# Fitting a minibinder to a PadR domain

How can a small protein grip a surface that mixes oily side chains, exposed backbone and charges of both signs? That is the problem posed by this site on a PadR N-terminal domain-containing protein, a transcription regulator from Bacillota.

Target sequence: MPREQFQNLTEPMYYILISLIEERCGVDIMASVEEISKGRVKVGPGTLYALLGRFEKEGIIRETEVVGRKRSYIITNKGLEILKDEYNRLILLVEDGKSFLGGYNNGIGK

Starting binder, 66 residues: PTKKEILKEFYDIAEELAKRNGLEVPEGEEPSLFSVAGDIHRNLNEKDKEELFKIMDIYWEKLQKQ

The predicted pose of the binder on its target:
């Protein structure tokens, strides 16, 4: 059966993986995603656990040593490559759009 | 309701899911959404795991309103 070709990271997935470049427990991941995205992205804990489970199953992240009852995670080498590929894809999208959209004034000081 | 009451309600539901799957939620540290989920979710069947994750978001939203 044909396999789904490739799925780009969703916005929550992107920020979750960025937050896991450093080892973090679940509540710290949620805080980091909100902080890095400047409030644009908020991830509920149930949604987070579902995504962490998927990432772990696919080898994108791994669980680290548990301290007390806090489970922590960190991105794997495979996950980091996926994240870098998505980052580069986004750069290309911005570059492709620049000649069509780059003339729009987004704020003060053109 | 207080944040403590909201968390207690979540804990009671999570404990029922755990018992349904033959698990006991460890006592010890003050329960949180993450500590409870971390203790049990890997051993829940898929239906109950989905339910756990759903109630986590429901109770998280209740906590944000306090």
């Amino acid at each position: 059966m044909p396999r789904e070709q490739f799925q780009n990271l969703t916005e929550p997935m992107y920020y979750i993986l960025i937050s896991l470049i450093e080892e973090r427990c679940g509540v710290d991941i949620m805080a980091s995603v909100e902080e890095i995205s400047k409030g644009r992205v908020k991830v509920g804990p149930g949604t987070l656990y579902a995504l962490l489970g998927r990432f772990e199953k696919e080898g994108i992240i791994r669980e680290t040593e548990v301290v007390g009852r806090k489970r922590s995670y960190i991105i794997t080498n495979k996950g980091l490559e996926i994240l870098k590929d998505e980052y580069n894809r986004l750069i290309l999208l911005v570059e492709d759009g620049k000649s069509f959209l780059g003339g729009y004034n987004n704020g003060i000081g053109k | 309701p207080t944040k403590k009451e909201i968390l207690k309600e979540f804990y009671d539901i999570a404990e029922e899911l755990a018992k349904r799957n033959g698990l006991e939620v460890p006592e010890g540290e003050e329960p949180s959404l993450f500590s409870v989920a971390g203790d049990i979710h890997r051993n829940l069947n898929e239906k109950d795991k989905e339910e756990l994750f759903k109630i986590m978001d429901i109770y998280w939203e209740k906590l944000q309103k306090q």

The structures here are computer models, so read every effect on binding as a prediction. Each trial edits the template, the best design so far, and is compared with it.

## 1. Positions 42 and 56

Binder R42 forms salt bridges with target E56 and E63, while binder M56 rests on target P45, G46 and Y49. Could R to H at position 42 and M to Y at position 56 tighten the hold?

No, the predicted hold is looser. Y56 keeps methionine's partners, but H42 only touches target R71. Short and mostly uncharged, histidine probably cannot replace the salt bridges.

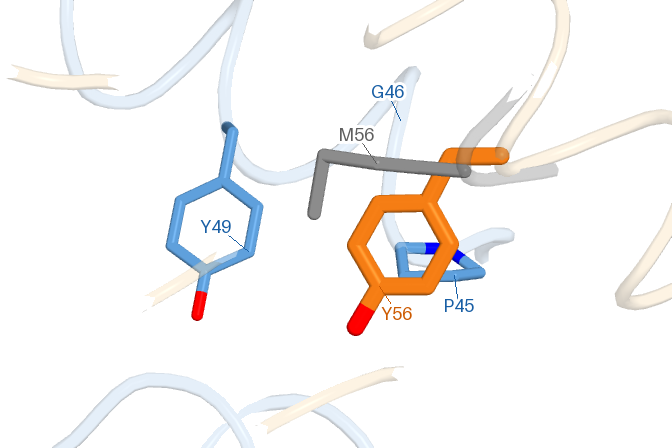
M to Y at position 56 beside target P45, G46 and Y49, with the old side chain gray, the new one orange and the target blue. These views use one predicted model apiece and draw its polar contacts as dashes; a bond that most other predictions lack is treated as absent in the text.

## 2. Positions 29 and 39

Binder E29, in a loop, has no steady partner; D39 forms a salt bridge with target R69. Do E to P at position 29 and D to A at position 39 weaken binding?

Yes, predicted binding weakens. Neither new residue engages the target, and binder F34 and W60 lose touch with target G26 and G44, respectively. The missing salt bridge may be responsible, though proline could also strain the loop.

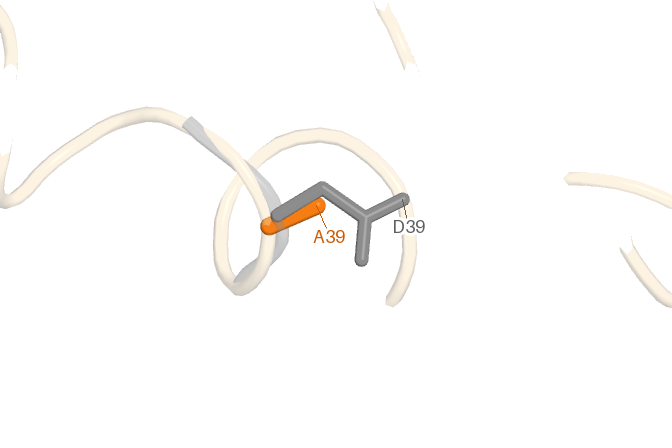
D to A at position 39, with the old binder laid onto the new pose and no target residue close enough to draw.

## 3. Positions 34 and 57

Binder F34 nestles among target G26, V27, M30, P45, L48 and Y49. Binder D57 hydrogen-bonds to the backbone of target G46 and T47, and to T47's side chain. Are F to W at position 34 and D to H at position 57 tolerated without loss of affinity?

No, predicted affinity falls sharply, and no reliable bound structure emerges. Tryptophan may crowd the hollow, and histidine may disrupt the hydrogen bonds.

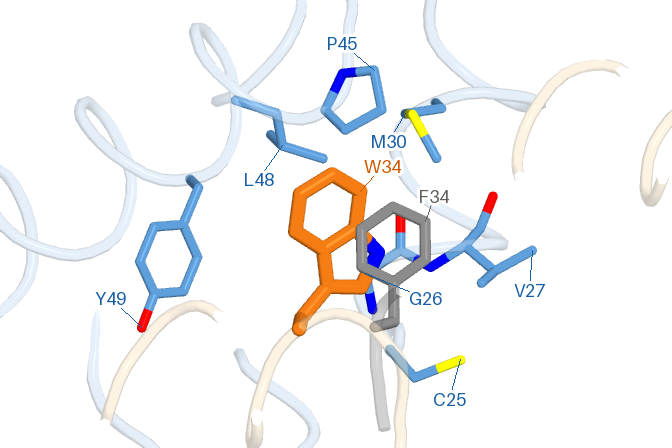
F to W at position 34, with target residues including V27, M30, P45 and Y49.

## 4. Positions 53 and 57

Binder F53 covers target G46, Y49 and A50, next to D57's hydrogen bonds. Could F to Q at position 53 and D to R at position 57 give a firmer grip?

No, the predicted grip is far weaker, and the binder's placement is uncertain. Glutamine removes an oily ring, while arginine likely suits the backbone NH groups poorly because it also donates hydrogen bonds.

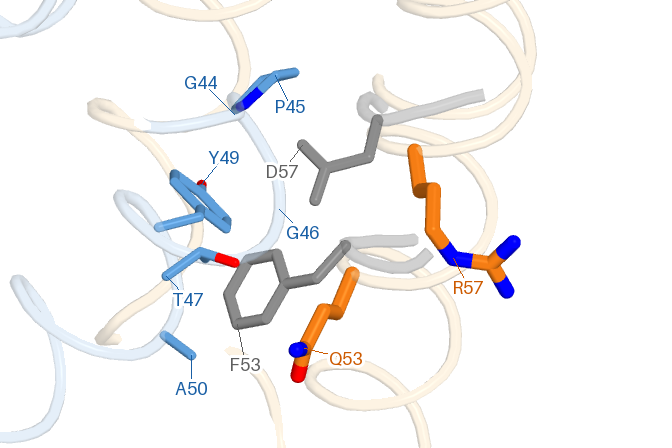
F to Q at position 53 and D to R at position 57, with target G44 through T47, Y49 and A50.

## 5. Positions 56 and 57

Binder M56 and D57, in the third helix, meet the target around P45 and G46. Do M to N at position 56 and D to Y at position 57 loosen the hold?

Yes, the predicted hold is much looser, with no dependable arrangement of the complex. Asparagine plausibly offers too little nonpolar surface, and tyrosine too much bulk where a small carboxylate sat.

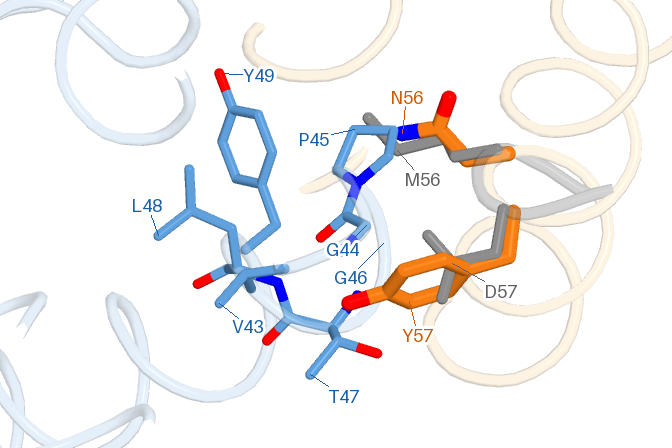
M to N at position 56 and D to Y at position 57, laid onto the earlier design's pose, with target V43 through Y49.

## 6. Positions 26 and 38

Binder P26, in a loop, grazes target R69; G38, in the second helix, only brushes target Y49 and R71. Is affinity preserved with P to K at position 26 and G to D at position 38?

Yes, and predicted affinity even improves. K26 remains peripheral, while D38 lies against target Y49 and hydrogen-bonds to it and to R71's backbone. Binder W60 loses contact with target G44. Aspartate probably helps by filling unused polar space, although its effect is not isolated. Both edits enter the template.

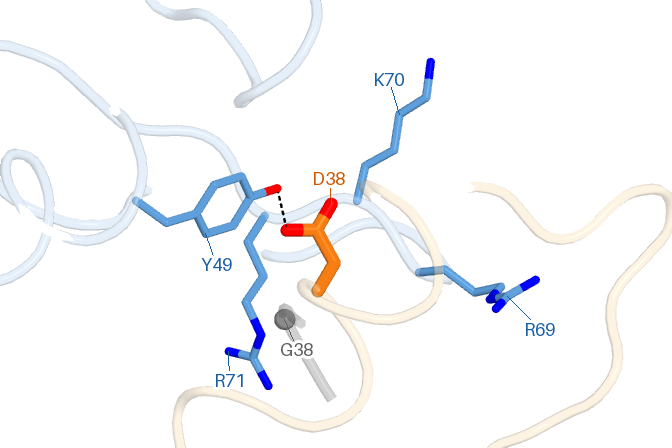
G to D at position 38, with target Y49, R69, K70 and R71.

## 7. Positions 42 and 57

Binder R42 now hydrogen-bonds to target Y73 besides pairing with E56 and E63; binder D57 still holds target G46 and T47. Could R to M at position 42 and D to T at position 57 strengthen binding?

No, predicted binding is far weaker, and the model finds no convincing fit. Methionine cannot form salt bridges, and threonine's hydroxyl is probably a poor substitute for a carboxylate.

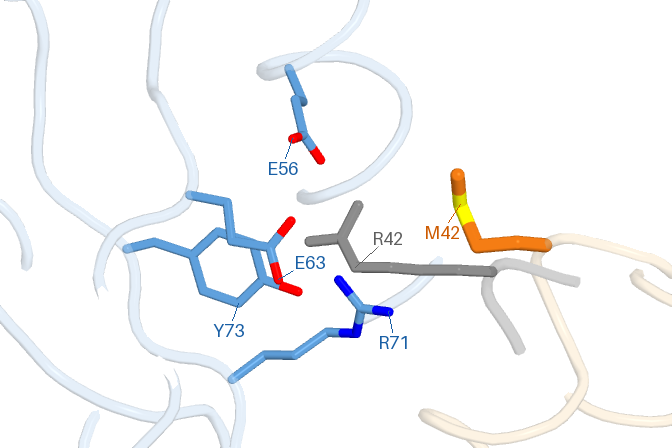
R to M at position 42, with target E56, E63, R71 and Y73.

## 8. Positions 36 and 53

Binder V36 scarcely reaches target R69, whereas F53 lies across target G46, Y49 and A50. Do V to A at position 36 and F to T at position 53 reduce the hold?

Yes, the predicted hold drops steeply, leaving no trustworthy complex. Threonine likely covers too little of the patch and favors helices less. Trimming valine might also unsettle the binder's fold.

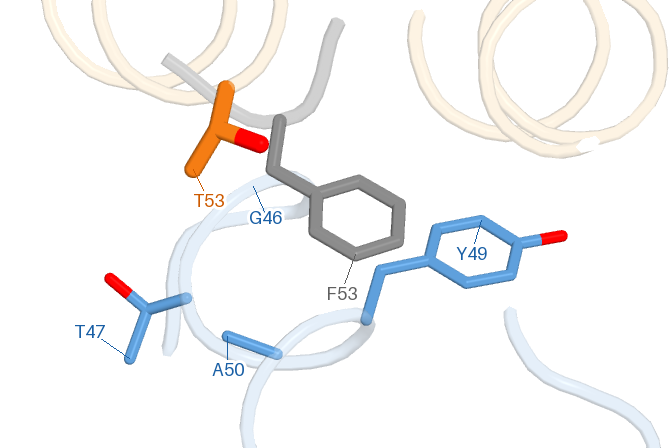
F to T at position 53, with target G46, T47, Y49 and A50.

## 9. Positions 34 and 57

Binder F34 contacts target G26, V27, M30, P45 and Y49, while D57 bonds to target G46 and T47. Are F to Y at position 34 and D to E at position 57 tolerated?

No, predicted affinity is much lower. Y34 loses target G26 and Y49. E57 keeps the backbone hydrogen bonds but loses the one to T47's side chain. Binder D38 stops resting on target Y49, though W60 regains target G44. An added hydroxyl and a longer acid may each spoil a close fit.

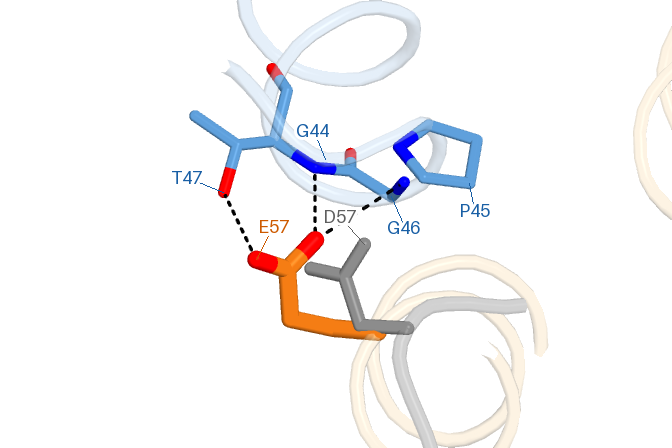
D to E at position 57, with target G44, P45, G46 and T47.

## 10. Positions 53 and 57

Binder F53 and D57 sit a helical turn apart, both against target G46. Could F to A at position 53 and D to E at position 57 tighten the grip?

No, the predicted grip loosens. A53 touches only target G46, and E57 again misses T47's side chain. Both losses probably matter, but the contacts do not explain why the setback is milder than in trial 8, which also removes the ring.

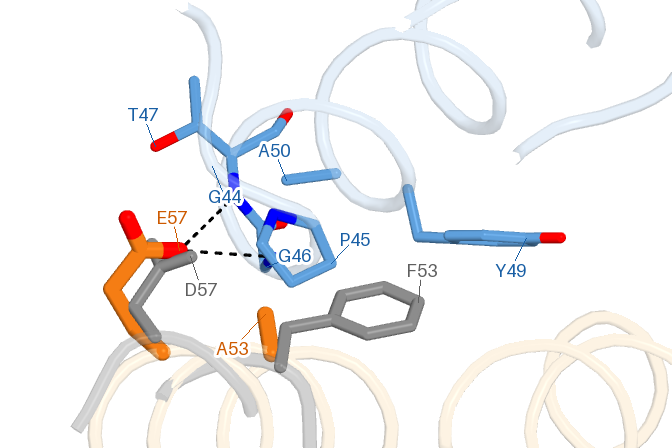
F to A at position 53 and D to E at position 57, with target G44 through T47, Y49 and A50.

## 11. Positions 38 and 57

Binder D38 hydrogen-bonds to target Y49 and R71, and D57 to target G46 and T47. Do D to Y at position 38 and D to E at position 57 weaken the hold?

Yes, the predicted hold is far weaker, and the binding geometry is unresolved. Since E57 still allows a defined complex in trials 9 and 10, bulky, uncharged Y38 likely adds to the damage.

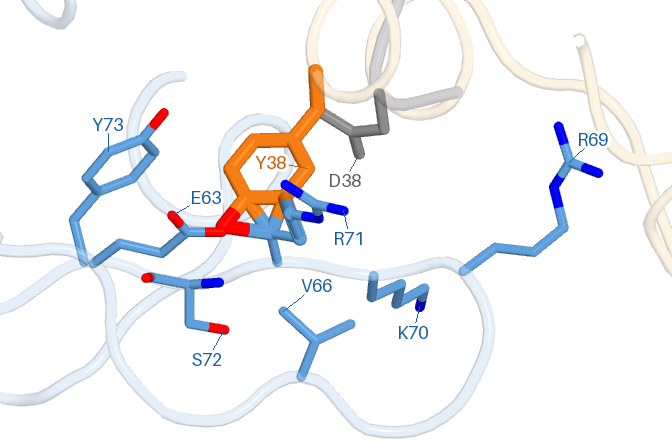
D to Y at position 38, with target residues including E63, R69, R71 and Y73.

## 12. Positions 11 and 41

Binder Y11, in the first helix, makes no lasting target contact; H41 leans on target Y49. Does affinity survive Y to I at position 11 and H to E at position 41?

Yes, predicted affinity rises. I11 stays off the interface, while E41 trades Y49 for a salt bridge with target R71. Binder D38 also gains a salt bridge to R71, though R42 loses its hydrogen bond to target Y73. Surrounding R71 with acids seems the likeliest benefit, but I11 could contribute through the fold. Both edits join the template.

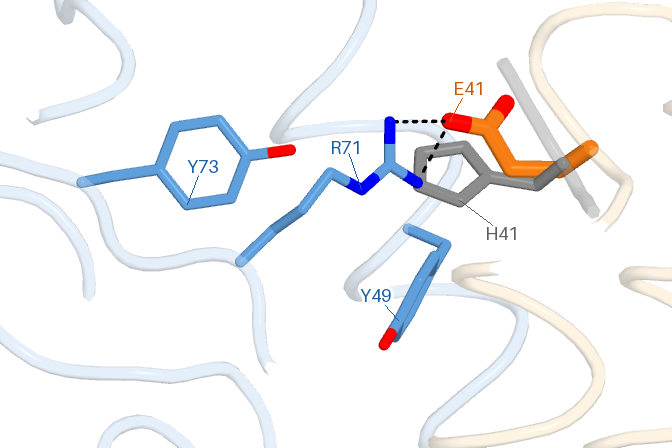
H to E at position 41, with target Y49, R71 and Y73.

## 13. Positions 29 and 56

Binder E29 has no regular partner, while M56 spans target P45, G46 and Y49. Could E to Q at position 29 and M to N at position 56 improve the hold?

No, the predicted hold is much looser. Q29 remains unengaged, and N56 keeps only target P45, although binder W60 picks up target V43 and G44. As in trial 5, asparagine seems too short and polar for this surface.

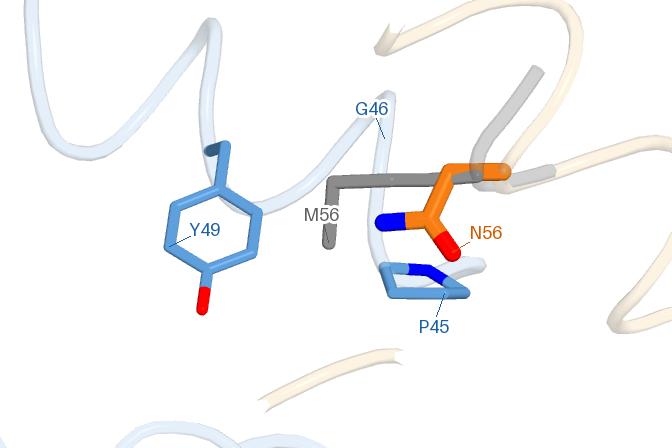
M to N at position 56, with target P45, G46 and Y49.

## 14. Positions 53 and 54

Binder F53 sits on target G46, Y49 and A50; its neighbor K54 has no steady target contact. Do F to Y at position 53 and K to E at position 54 reduce binding?

No, predicted binding is about the same, so the template stands. Y53 covers the same residues, and E54 stays unengaged. The ring apparently does the work, with room for a hydroxyl.

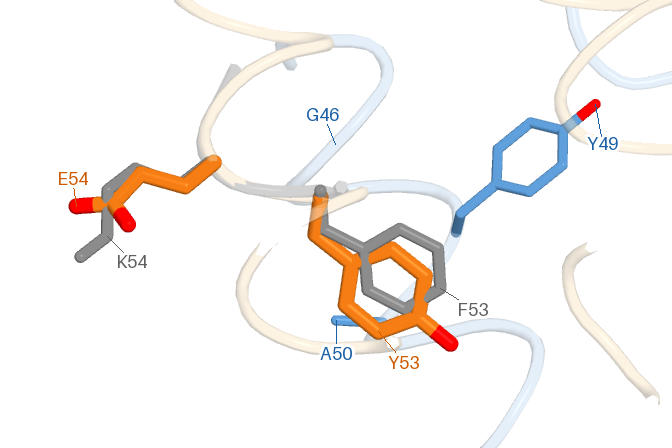
F to Y at position 53 and K to E at position 54, with target G46, Y49 and A50.

## 15. Positions 42 and 53

Binder R42 pairs with target E56 and E63, and F53 covers the patch around target A50. Are R to F at position 42 and F to W at position 53 tolerated?

No, predicted affinity drops. W53 keeps phenylalanine's partners, but F42 merely skims target R71, and binder D38 loses its salt bridge to R71. Lost charge pairing is the likelier cause, though tryptophan's bulk may contribute.

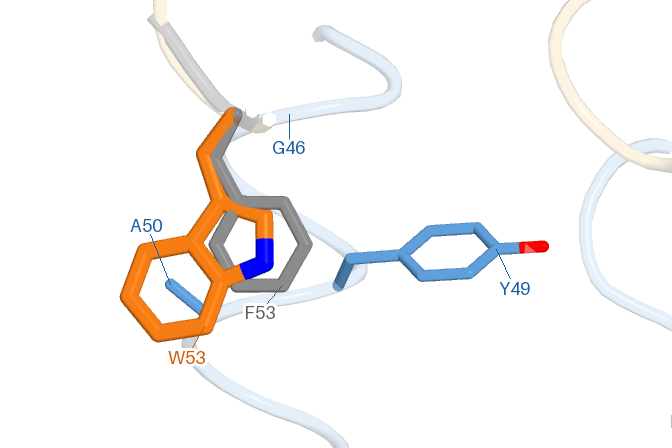
F to W at position 53, with target G46, Y49 and A50.

## 16. Positions 8 and 53

Binder K8 has no persistent target contact, while F53 meets target G46, Y49 and A50. Could K to Q at position 8 and F to Y at position 53 give a tighter hold?

No, the predicted hold stays similar, and neither edit is kept. Q8 remains off the interface, and binder D38 loses its hydrogen bond to target R71's backbone. Y53 again preserves the ring's contacts, suggesting either aromatic residue serves.

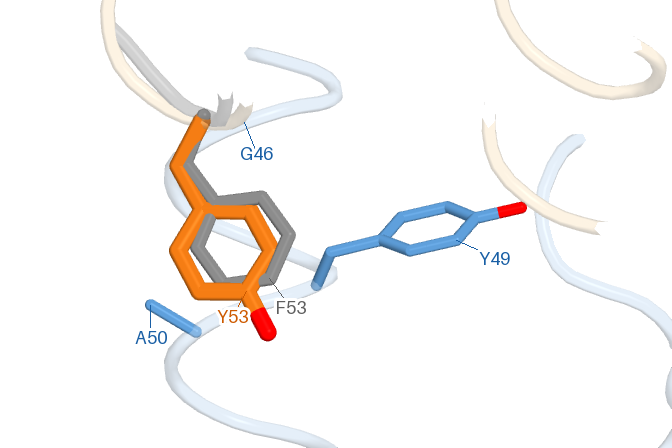
F to Y at position 53, with target G46, Y49 and A50.

## The resulting design

The best design comes from trial 12 and is predicted to bind far better than the start. It carries Y to I at position 11, P to K at 26, G to D at 38 and H to E at 41.

Final sequence: PTKKEILKEFIDIAEELAKRNGLEVKEGEEPSLFSVADDIERNLNEKDKEELFKIMDIYWEKLQKQ

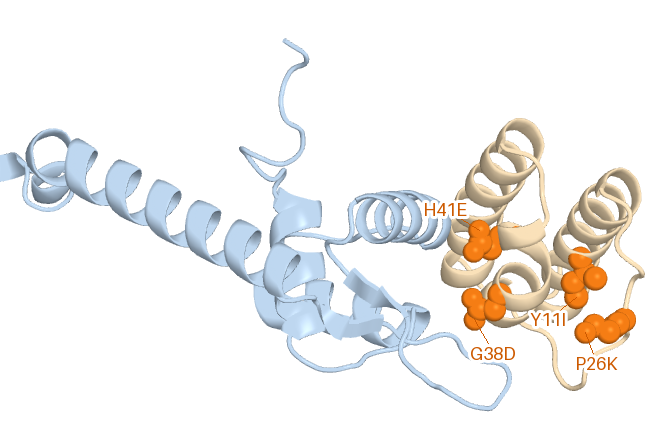
The whole final complex, with the target pale blue, the binder pale orange and side chains that differ from the start as orange spheres.

## What this target wants

The predictions favor nonpolar cover around target M30, P45 and Y49: phenylalanine at binder position 34, phenylalanine or tyrosine at 53, and methionine at 56, supported by the unedited A37 and W60.

They also favor well-placed charges: aspartate at binder position 57 for target G46 and T47, aspartate at 38 and glutamate at 41 around target R71, and arginine at 42 for target E56 and E63.

Because edits come in pairs, individual effects remain inferences. The models argue against larger rings at binder position 34, bulk at 38, uncharged residues at 42, small or nonaromatic residues at 53, and asparagine at 56. Every variant replacing D57, even with glutamate, is predicted to bind less well.